Student: The target is an Asp23/Gls24 family envelope stress response protein from Bacillota.

Target sequence: MDRKDFKTSEGSCIISEEVIASIASSAALEVSGVAGMVQRPADIRGFIGNTAAKAVRVLNNESETILDVFINIRLGARIPDVAPAVQHNVKVAVQSMTGKPVNKVNVHIAGIVLEENKETPV

Starting binder sequence: SNLYFGSIGAYTDLKRIFARIYDRYGKDEEKLLRAVAKLIAAFGDDPEAKRRSLEEAIRVIKEKRRQQ

Predicted complex (target, then binder):
Amino acid sequence: MDRKDFKTSEGSCIISEEVIASIASSAALEVSGVAGMVQRPADIRGFIGNTAAKAVRVLNNESETILDVFINIRLGARIPDVAPAVQHNVKVAVQSMTGKPVNKVNVHIAGIVLEENKETPV
Amino acid sequence: SNLYFGSIGAYTDLKRIFARIYDRYGKDEEKLLRAVAKLIAAFGDDPEAKRRSLEEAIRVIKEKRRQQ
Repeated sequence: MDRKDFKTSEGSCIISEEVIASIASSAALEVSGVAGMVQRPADIRGFIGNTAAKAVRVLNNESETILDVFINIRLGARIPDVAPAVQHNVKVAVQSMTGKPVNKVNVHIAGIVLEENKETPV
Repeated sequence: SNLYFGSIGAYTDLKRIFARIYDRYGKDEEKLLRAVAKLIAAFGDDPEAKRRSLEEAIRVIKEKRRQQ
């Protein structure tokens, strides 16, 4: 858990995008067939800052919360199995932490780990 | 170009993935084709996804070869 804990400015808890991204990343990595998180293609902040925040985009407005999660899969994994499992696990984990509904989790498969040995880094 | 799996709501960055496969295996034709085939198989039983992924693989490989 990131030590940038929740901060109250008006008597309510504000959960930062960085915290949400860390939760989403951890949840995605729990899913079999997920090999790692991937920097968003247009995001160049991989040298500094929170890598999890760069692998997850949080689109939040007054009526909905949408997450974009960018992952590598293991070569040999089946997308119809992996993608729904990631969507579900991320949705559950983020809703538990924030107490707010997550309307949509978009899974972006931006890379593949080409390792042929059976070391599964899930 | 991204490939959207309708009811599962997933997007696959085919151009980026095939470019990385080529960068890793482009000097070994058999390994390249095997990796491409494994990626195409990852789409399961979706014939449209398989067709579009094959088209993208061909386009990326042709472009990579023209640059070298």

Tutor: All structures here, and all verdicts on whether binding rises, falls or holds, are computed rather than measured.

Student: What happens when the binder takes G9Q and D13V together?

Tutor: Predicted affinity is about unchanged, so the starting design remains the parent sequence. Binder positions 9 and 13 lose their backbone hydrogen bonds to target Gln87 and Ile109, respectively. The binder shifts, and its Tyr11 lets go of target residues 106 to 108. New contacts may compensate: binder Ile8 reaches target Ile109 and Ile112, and binder Lys38 meets target Gly76.

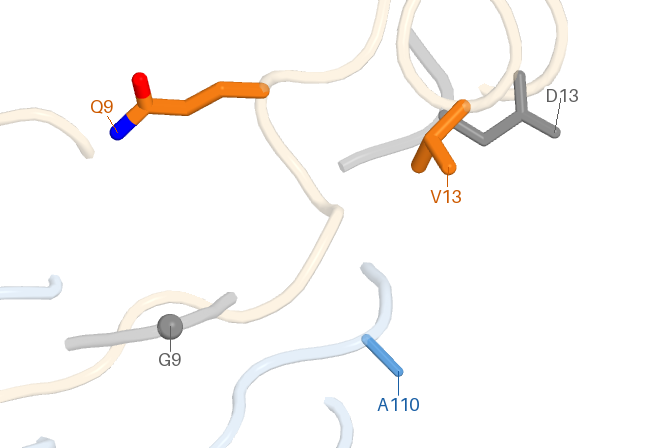
G9Q and D13V near target Ala110, with the old binder laid onto the new pose, old side chains in gray, new ones in orange and target residues in blue. Dashes in these pictures mark polar contacts in a single prediction; the text goes by what most predictions agree on, which may be fewer bonds.

Student: How about A42V, in the binder's second helix?

Tutor: The calculation disfavors it, and alanine stays. Binder Ala42 rests against target Ile79, and their backbones share a hydrogen bond. With valine, the model finds no reliable placement for the binder. A branched side chain may crowd this close approach, though that is only an inference.

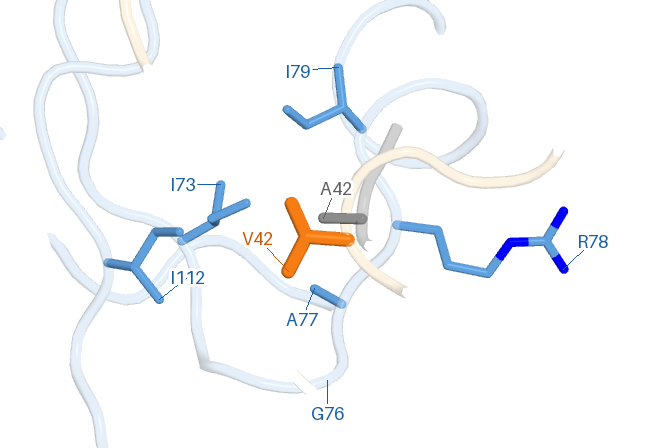
A42V among target Ile73, Gly76, Ala77, Arg78, Ile79 and Ile112.

Student: What does I17L do in the first helix?

Tutor: Predicted affinity increases greatly, and this variant becomes the parent sequence. Binder Ile17 lay across target Ile109, Ala110, Gly111 and Ile112. Leucine covers Ala110 through Ile112, and binder Arg20 now also leans on Ile112. Leucine branches farther from the backbone and generally suits a helix better, so it may seat this helix more comfortably. The contacts alone hardly explain so large a gain.

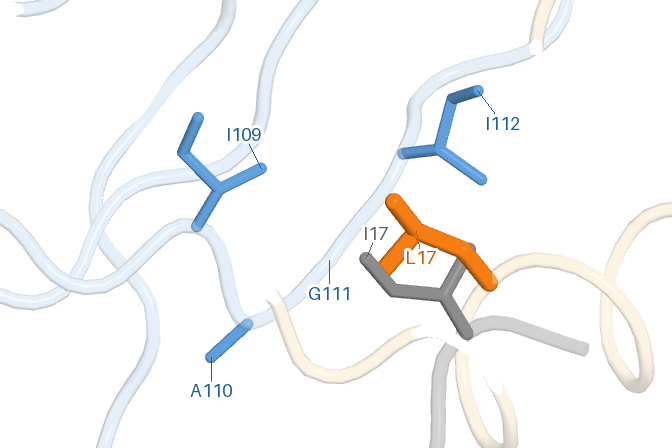
I17L beside target Ile109, Ala110, Gly111 and Ile112.

Student: And A10V, in the second strand?

Tutor: This variant is more likely to bind, by the model, so Val10 joins Leu17 in the parent sequence. The binder's alanine only grazed target Ala83 and Val107, whereas valine settles against Ala83 on a target helix. The extra nonpolar bulk probably fills a gap, and valine's preference for strands may also help.

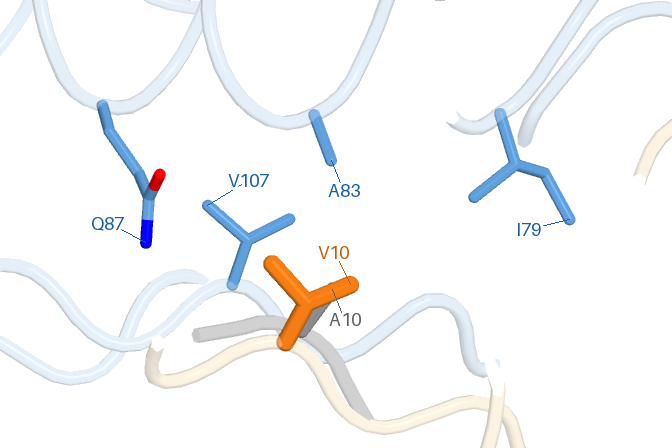
A10V with target Ile79, Ala83, Gln87 and Val107.

Student: What comes of A35P in the second helix?

Tutor: The prediction holds about level, and the parent sequence is kept. Either residue at binder position 35 merely brushes target Leu75. Proline often disturbs a helix, and the contacts do not say why it is tolerated here.

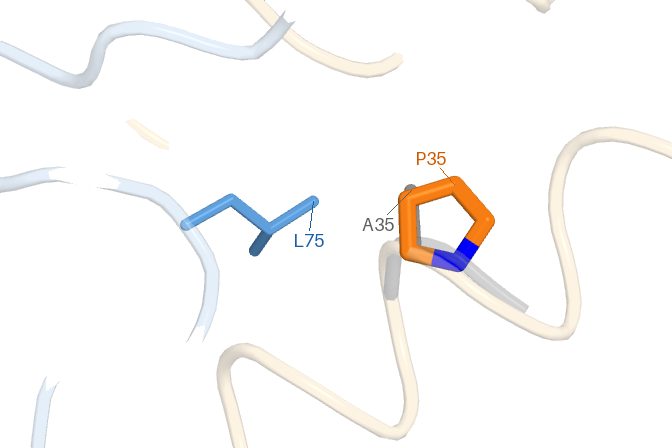
A35P next to target Leu75.

Student: Suppose G9T is combined with F43G?

Tutor: Predicted affinity decreases, so neither is kept. Binder Phe43, in the second helix, lay against target Ile79, while glycine only skims Pro80. In the binder's loop, Gly9 has a backbone hydrogen bond to target Val107 in this parent sequence; threonine retains it and also bonds to Ile109. The binder repositions, gaining hydrogen bonds through residues 5 to 7 but losing contacts that include its Val10 against target Ala83. Removing the aromatic ring is a plausible cost, but the two substitutions cannot be separated.

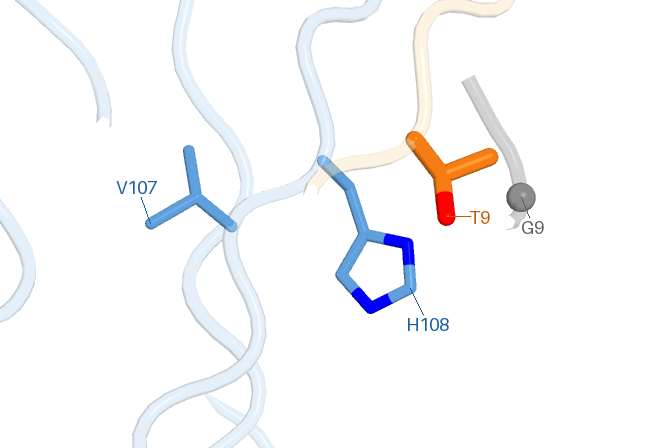
G9T near target Val107 and His108, with the old binder laid onto the new pose.

Student: What about G6R, in the same loop as Gly9?

Tutor: The calculation has no clear preference, so glycine stays. Binder Gly6 has only a glancing contact with target Lys104, and arginine finds no lasting partner. Its length and charge appear to go unused.

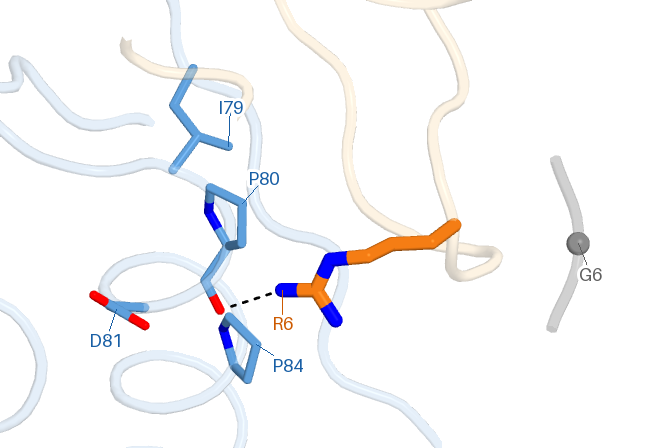
G6R with target Ile79, Pro80, Asp81 and Pro84, the old binder overlaid on the new pose.

Student: And S1V, at the binder's amino terminus?

Tutor: Predicted affinity stays much the same, and the substitution is not adopted. Neither serine nor valine engages the target consistently, so added hydrophobicity here seems to have nothing to act on.

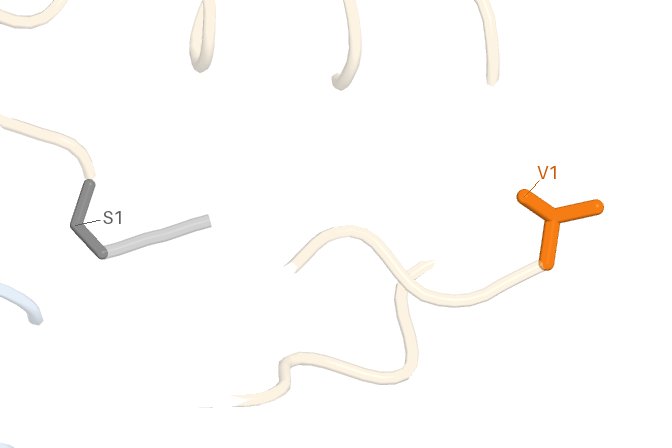
S1V with the old binder laid onto the new pose and no target residue close enough to draw.

Student: How does G9P fare?

Tutor: It is strongly disfavored by the calculation and is dropped. The backbone hydrogen bond between binder Gly9 and target Val107 disappears, leaving proline in faint contact. Proline has no amide hydrogen to donate and restricts backbone angles, either of which could spoil pairing with the target's strand.

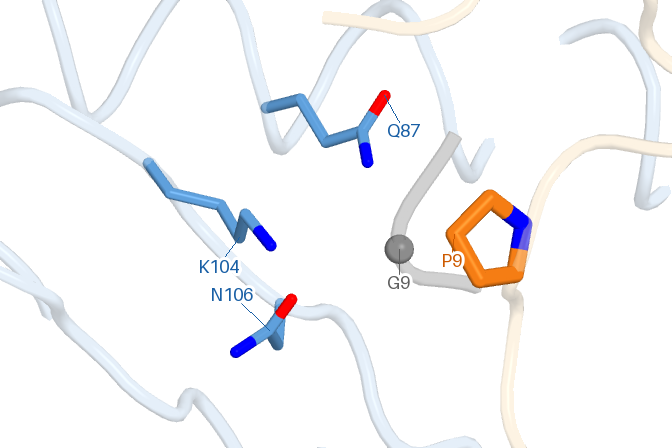
G9P near target Gln87, Lys104 and Asn106.

Student: What does the model make of A42W?

Tutor: Predicted affinity decreases sharply, so Ala42 remains. Tryptophan keeps the interactions with target Ile79, reaches target Ile73, Leu75, Ile109 and Ile112, and hydrogen bonds to the target backbone at Arg74 and Leu75. Meanwhile, binder Thr12 and Leu17 lose the contact they make with target Ile109 in the current parent sequence, and binder Arg20 loses target Ile112. The large ring seems to win its contacts at the expense of the surrounding fit.

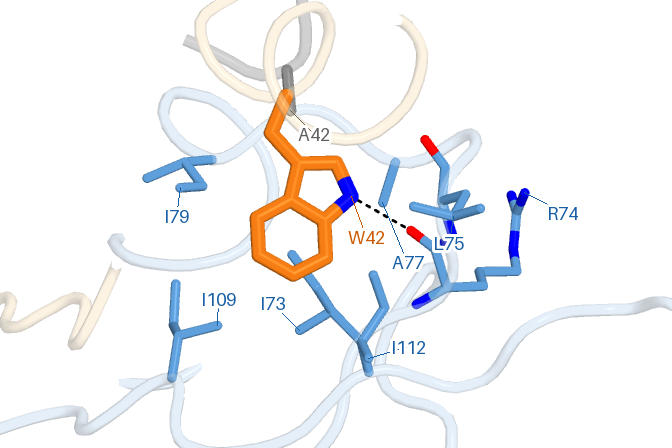
A42W among target Ile73, Arg74, Leu75, Ala77, Ile79, Ile109 and Ile112.

Student: What if the first helix takes R16D and R24D?

Tutor: By the model, that variant is far less likely to bind, and both arginines stay. Binder Arg16 hydrogen bonded to the backbone of target Ala110, and binder Arg24 lay along target Leu114. Neither aspartate holds a contact. The binder moves, losing its Asp13 backbone bond to target Ile109 and its Leu17 packing against target Ile109 and Ile112. Short, acidic side chains probably cannot replace arginine's reach or hydrogen bond donors, though either substitution could dominate.

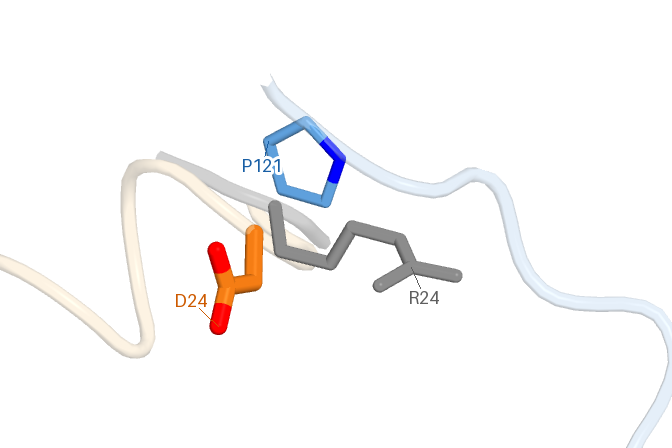
R24D near target Pro121, with the old binder superimposed on the new pose.

Student: And I21M, in that same helix?

Tutor: There is a large decrease in predicted affinity, so isoleucine is retained. Binder Ile21 sits against target Leu114, and the methionine variant yields no trustworthy arrangement of the complex. Both residues are hydrophobic, which suggests that isoleucine's compact, branched shape matters, either at the interface or within the binder's fold.

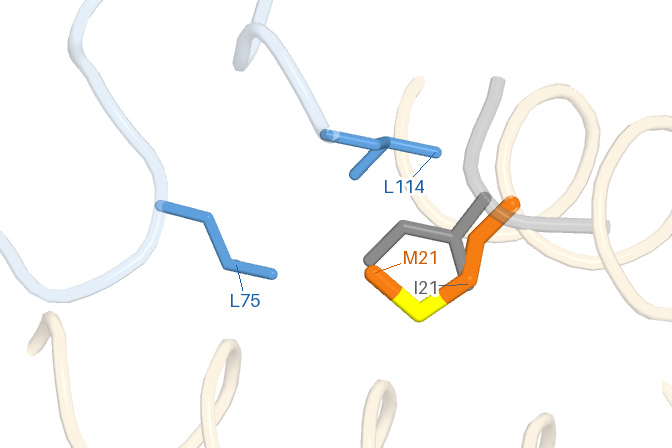
I21M with target Leu75 and Leu114.

Student: What is the result of R20L with A35L?

Tutor: The calculation heavily disfavors the pair, and the parent sequence stands. Binder Arg20 had rested on target Ile112, while binder Ala35 scarcely reached target Leu75. The variant cannot be placed with confidence, so there are no new contacts to interpret and no way to assign the loss to one substitution.

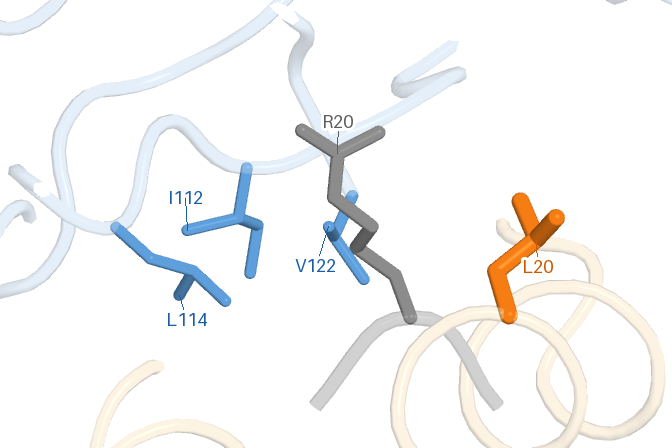
R20L with target Ile112, Leu114 and Val122.

Student: How about Y4P and T12V, one in each binder strand?

Tutor: Predicted affinity increases, and both enter the parent sequence. Binder position 4 has no persistent contact with the target before or after. At position 12, threonine and valine both meet target Ile109. Replacing a hydroxyl with a methyl keeps the branched shape and should suit that nonpolar neighbor, but Pro4 could contribute through the binder's conformation, so the gain belongs to the pair.

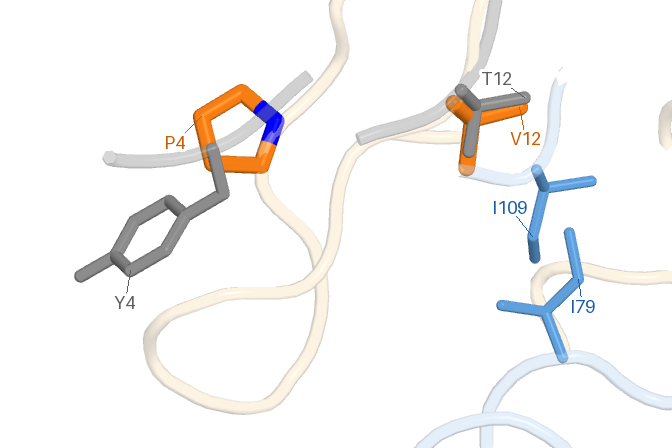
Y4P and T12V with target Ile79 and Ile109.

Student: What does S53A do in the third helix?

Tutor: It leaves predicted affinity essentially where it was and is not carried forward. Binder position 53 makes no sustained contact with the target as either serine or alanine, which fits the neutral result.

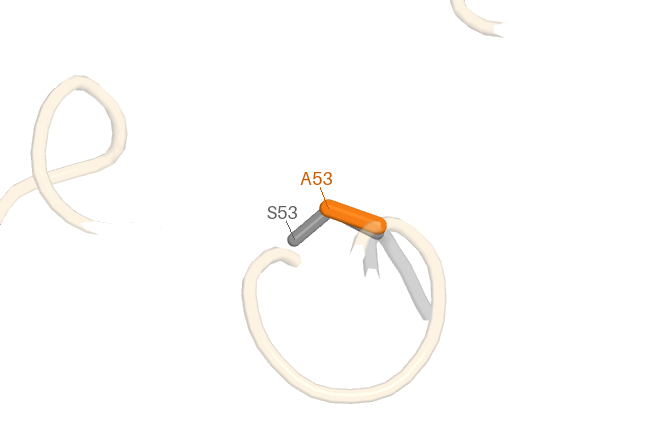
S53A, with no target residue near enough to be shown.

Student: And G9N, back in the loop?

Tutor: The model rates it about as likely to bind, so Gly9 stays. Asparagine preserves the backbone hydrogen bond to target Val107, gives up the one to target Gln87, and adds contact with target Lys104 and Asn106. These changes may offset each other. Unlike proline, asparagine still has a backbone amide hydrogen to offer.

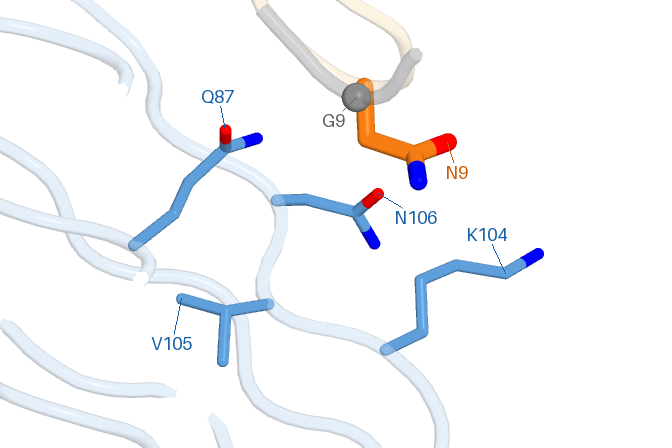
G9N beside target Gln87, Lys104, Val105 and Asn106.

Student: How does A42V behave in the current parent sequence?

Tutor: It is strongly disfavored by the calculation and is set aside. This time there is a structure to read: binder Val42 keeps the packing and backbone bond with target Ile79 and also touches target Ala77. Those contacts do not explain the drop, though a shortage of room would fit both valine results and the tryptophan one.

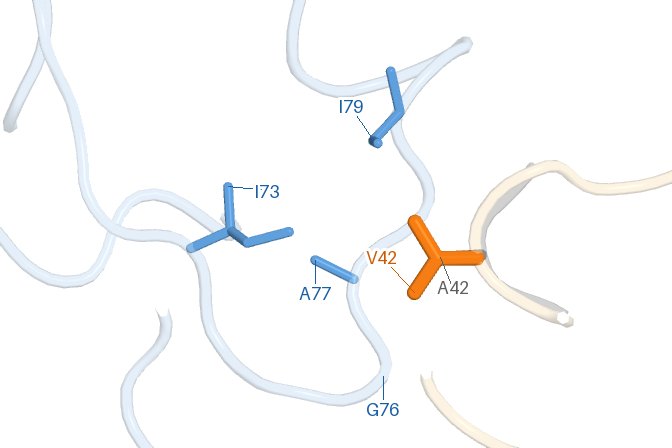
A42V with target Ile73, Gly76, Ala77 and Ile79.

Student: What about Y25L, in the first helix?

Tutor: Predicted affinity is roughly preserved, and the parent sequence keeps tyrosine. Leucine still lies against target Leu114, while binder Ile21 and Leu39 gain contact with target Ile112 to no evident benefit. Nonpolar surface at binder position 25 appears sufficient, with or without a ring.

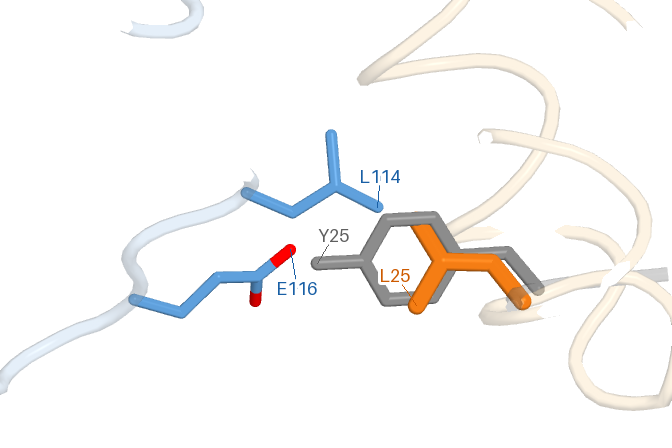
Y25L near target Leu114 and Glu116.

Student: And R20Y together with A42F?

Tutor: Predicted affinity decreases steeply, and neither is adopted. Binder Tyr20 meets target Ile112 as arginine did. Binder Phe42 keeps the interactions with target Ile79 and extends to Ile73, Leu75 and Ile112. Binder Asp13 and Arg16 gain packing against target Ala110, but binder Leu17 loses target Ile109, as it did with A42W. That echo suggests excess bulk at position 42, although Tyr20 may share the cost.

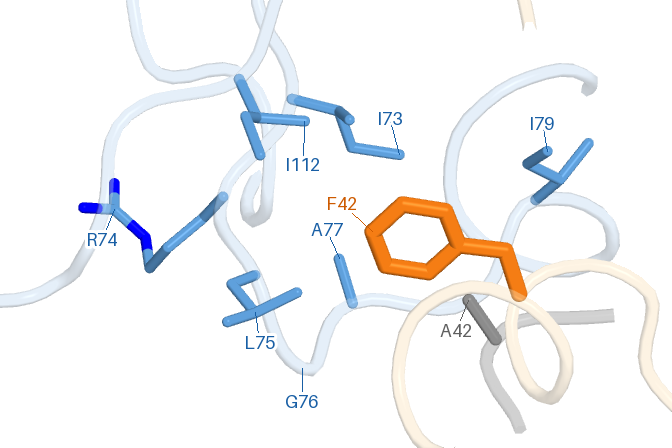
A42F among target Ile73, Arg74, Leu75, Gly76, Ala77, Ile79 and Ile112.

Student: Which design ranks best overall?

Tutor: The one carrying Y4P, A10V, T12V and I17L. Its predicted affinity is far above that of the starting design, and its interface is modelled with confidence.

Final binder sequence: SNLPFGSIGVYVDLKRLFARIYDRYGKDEEKLLRAVAKLIAAFGDDPEAKRRSLEEAIRVIKEKRRQQ

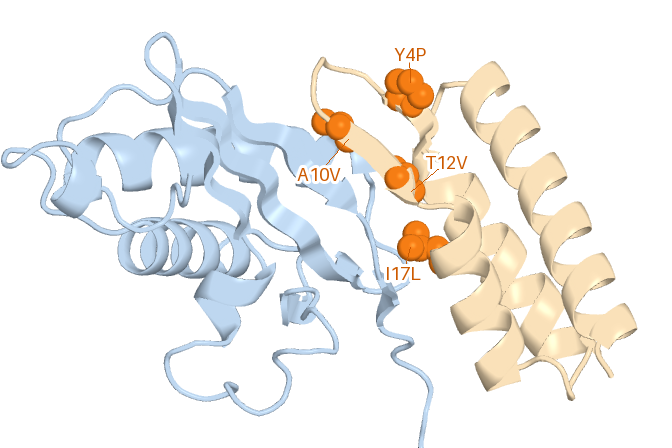
The whole final complex, with the target pale blue, the binder pale orange and side chains that differ from the start as orange spheres.

Student: So what does this target want from a binder?

Tutor: The predictions favor backbone pairing along a target strand, flanked by closely fitted nonpolar side chains. Binder Gly9, Tyr11 and Asp13 supply the pairing with target Val107 and Ile109, while the preceding loop hydrogen bonds to target Gln87. Valine is favored at binder position 10, against target Ala83. It also suits position 12, against target Ile109, though that evidence comes together with Pro4.

On the binder's first helix, the model prefers leucine at 17, over target residues 109 to 112, and isoleucine over methionine at 21. It favors keeping the long arginines at 16, 20 and 24, which reach target Ala110, Ile112 and Leu114, although each is changed only in a paired variant. Tyrosine or leucine serves at 25. On the second helix, small Ala42 and aromatic Phe43 meet target Ile79, with much firmer evidence for the alanine.

The predictions argue against proline at binder position 9, aspartates at 16 and 24 together, and branched or aromatic side chains at 42. Substitutions at binder positions 1, 6, 35 and 53, which have little or no target contact, make little difference alone. Above all, they favor keeping position 42 small, even when a larger residue would touch more of the target.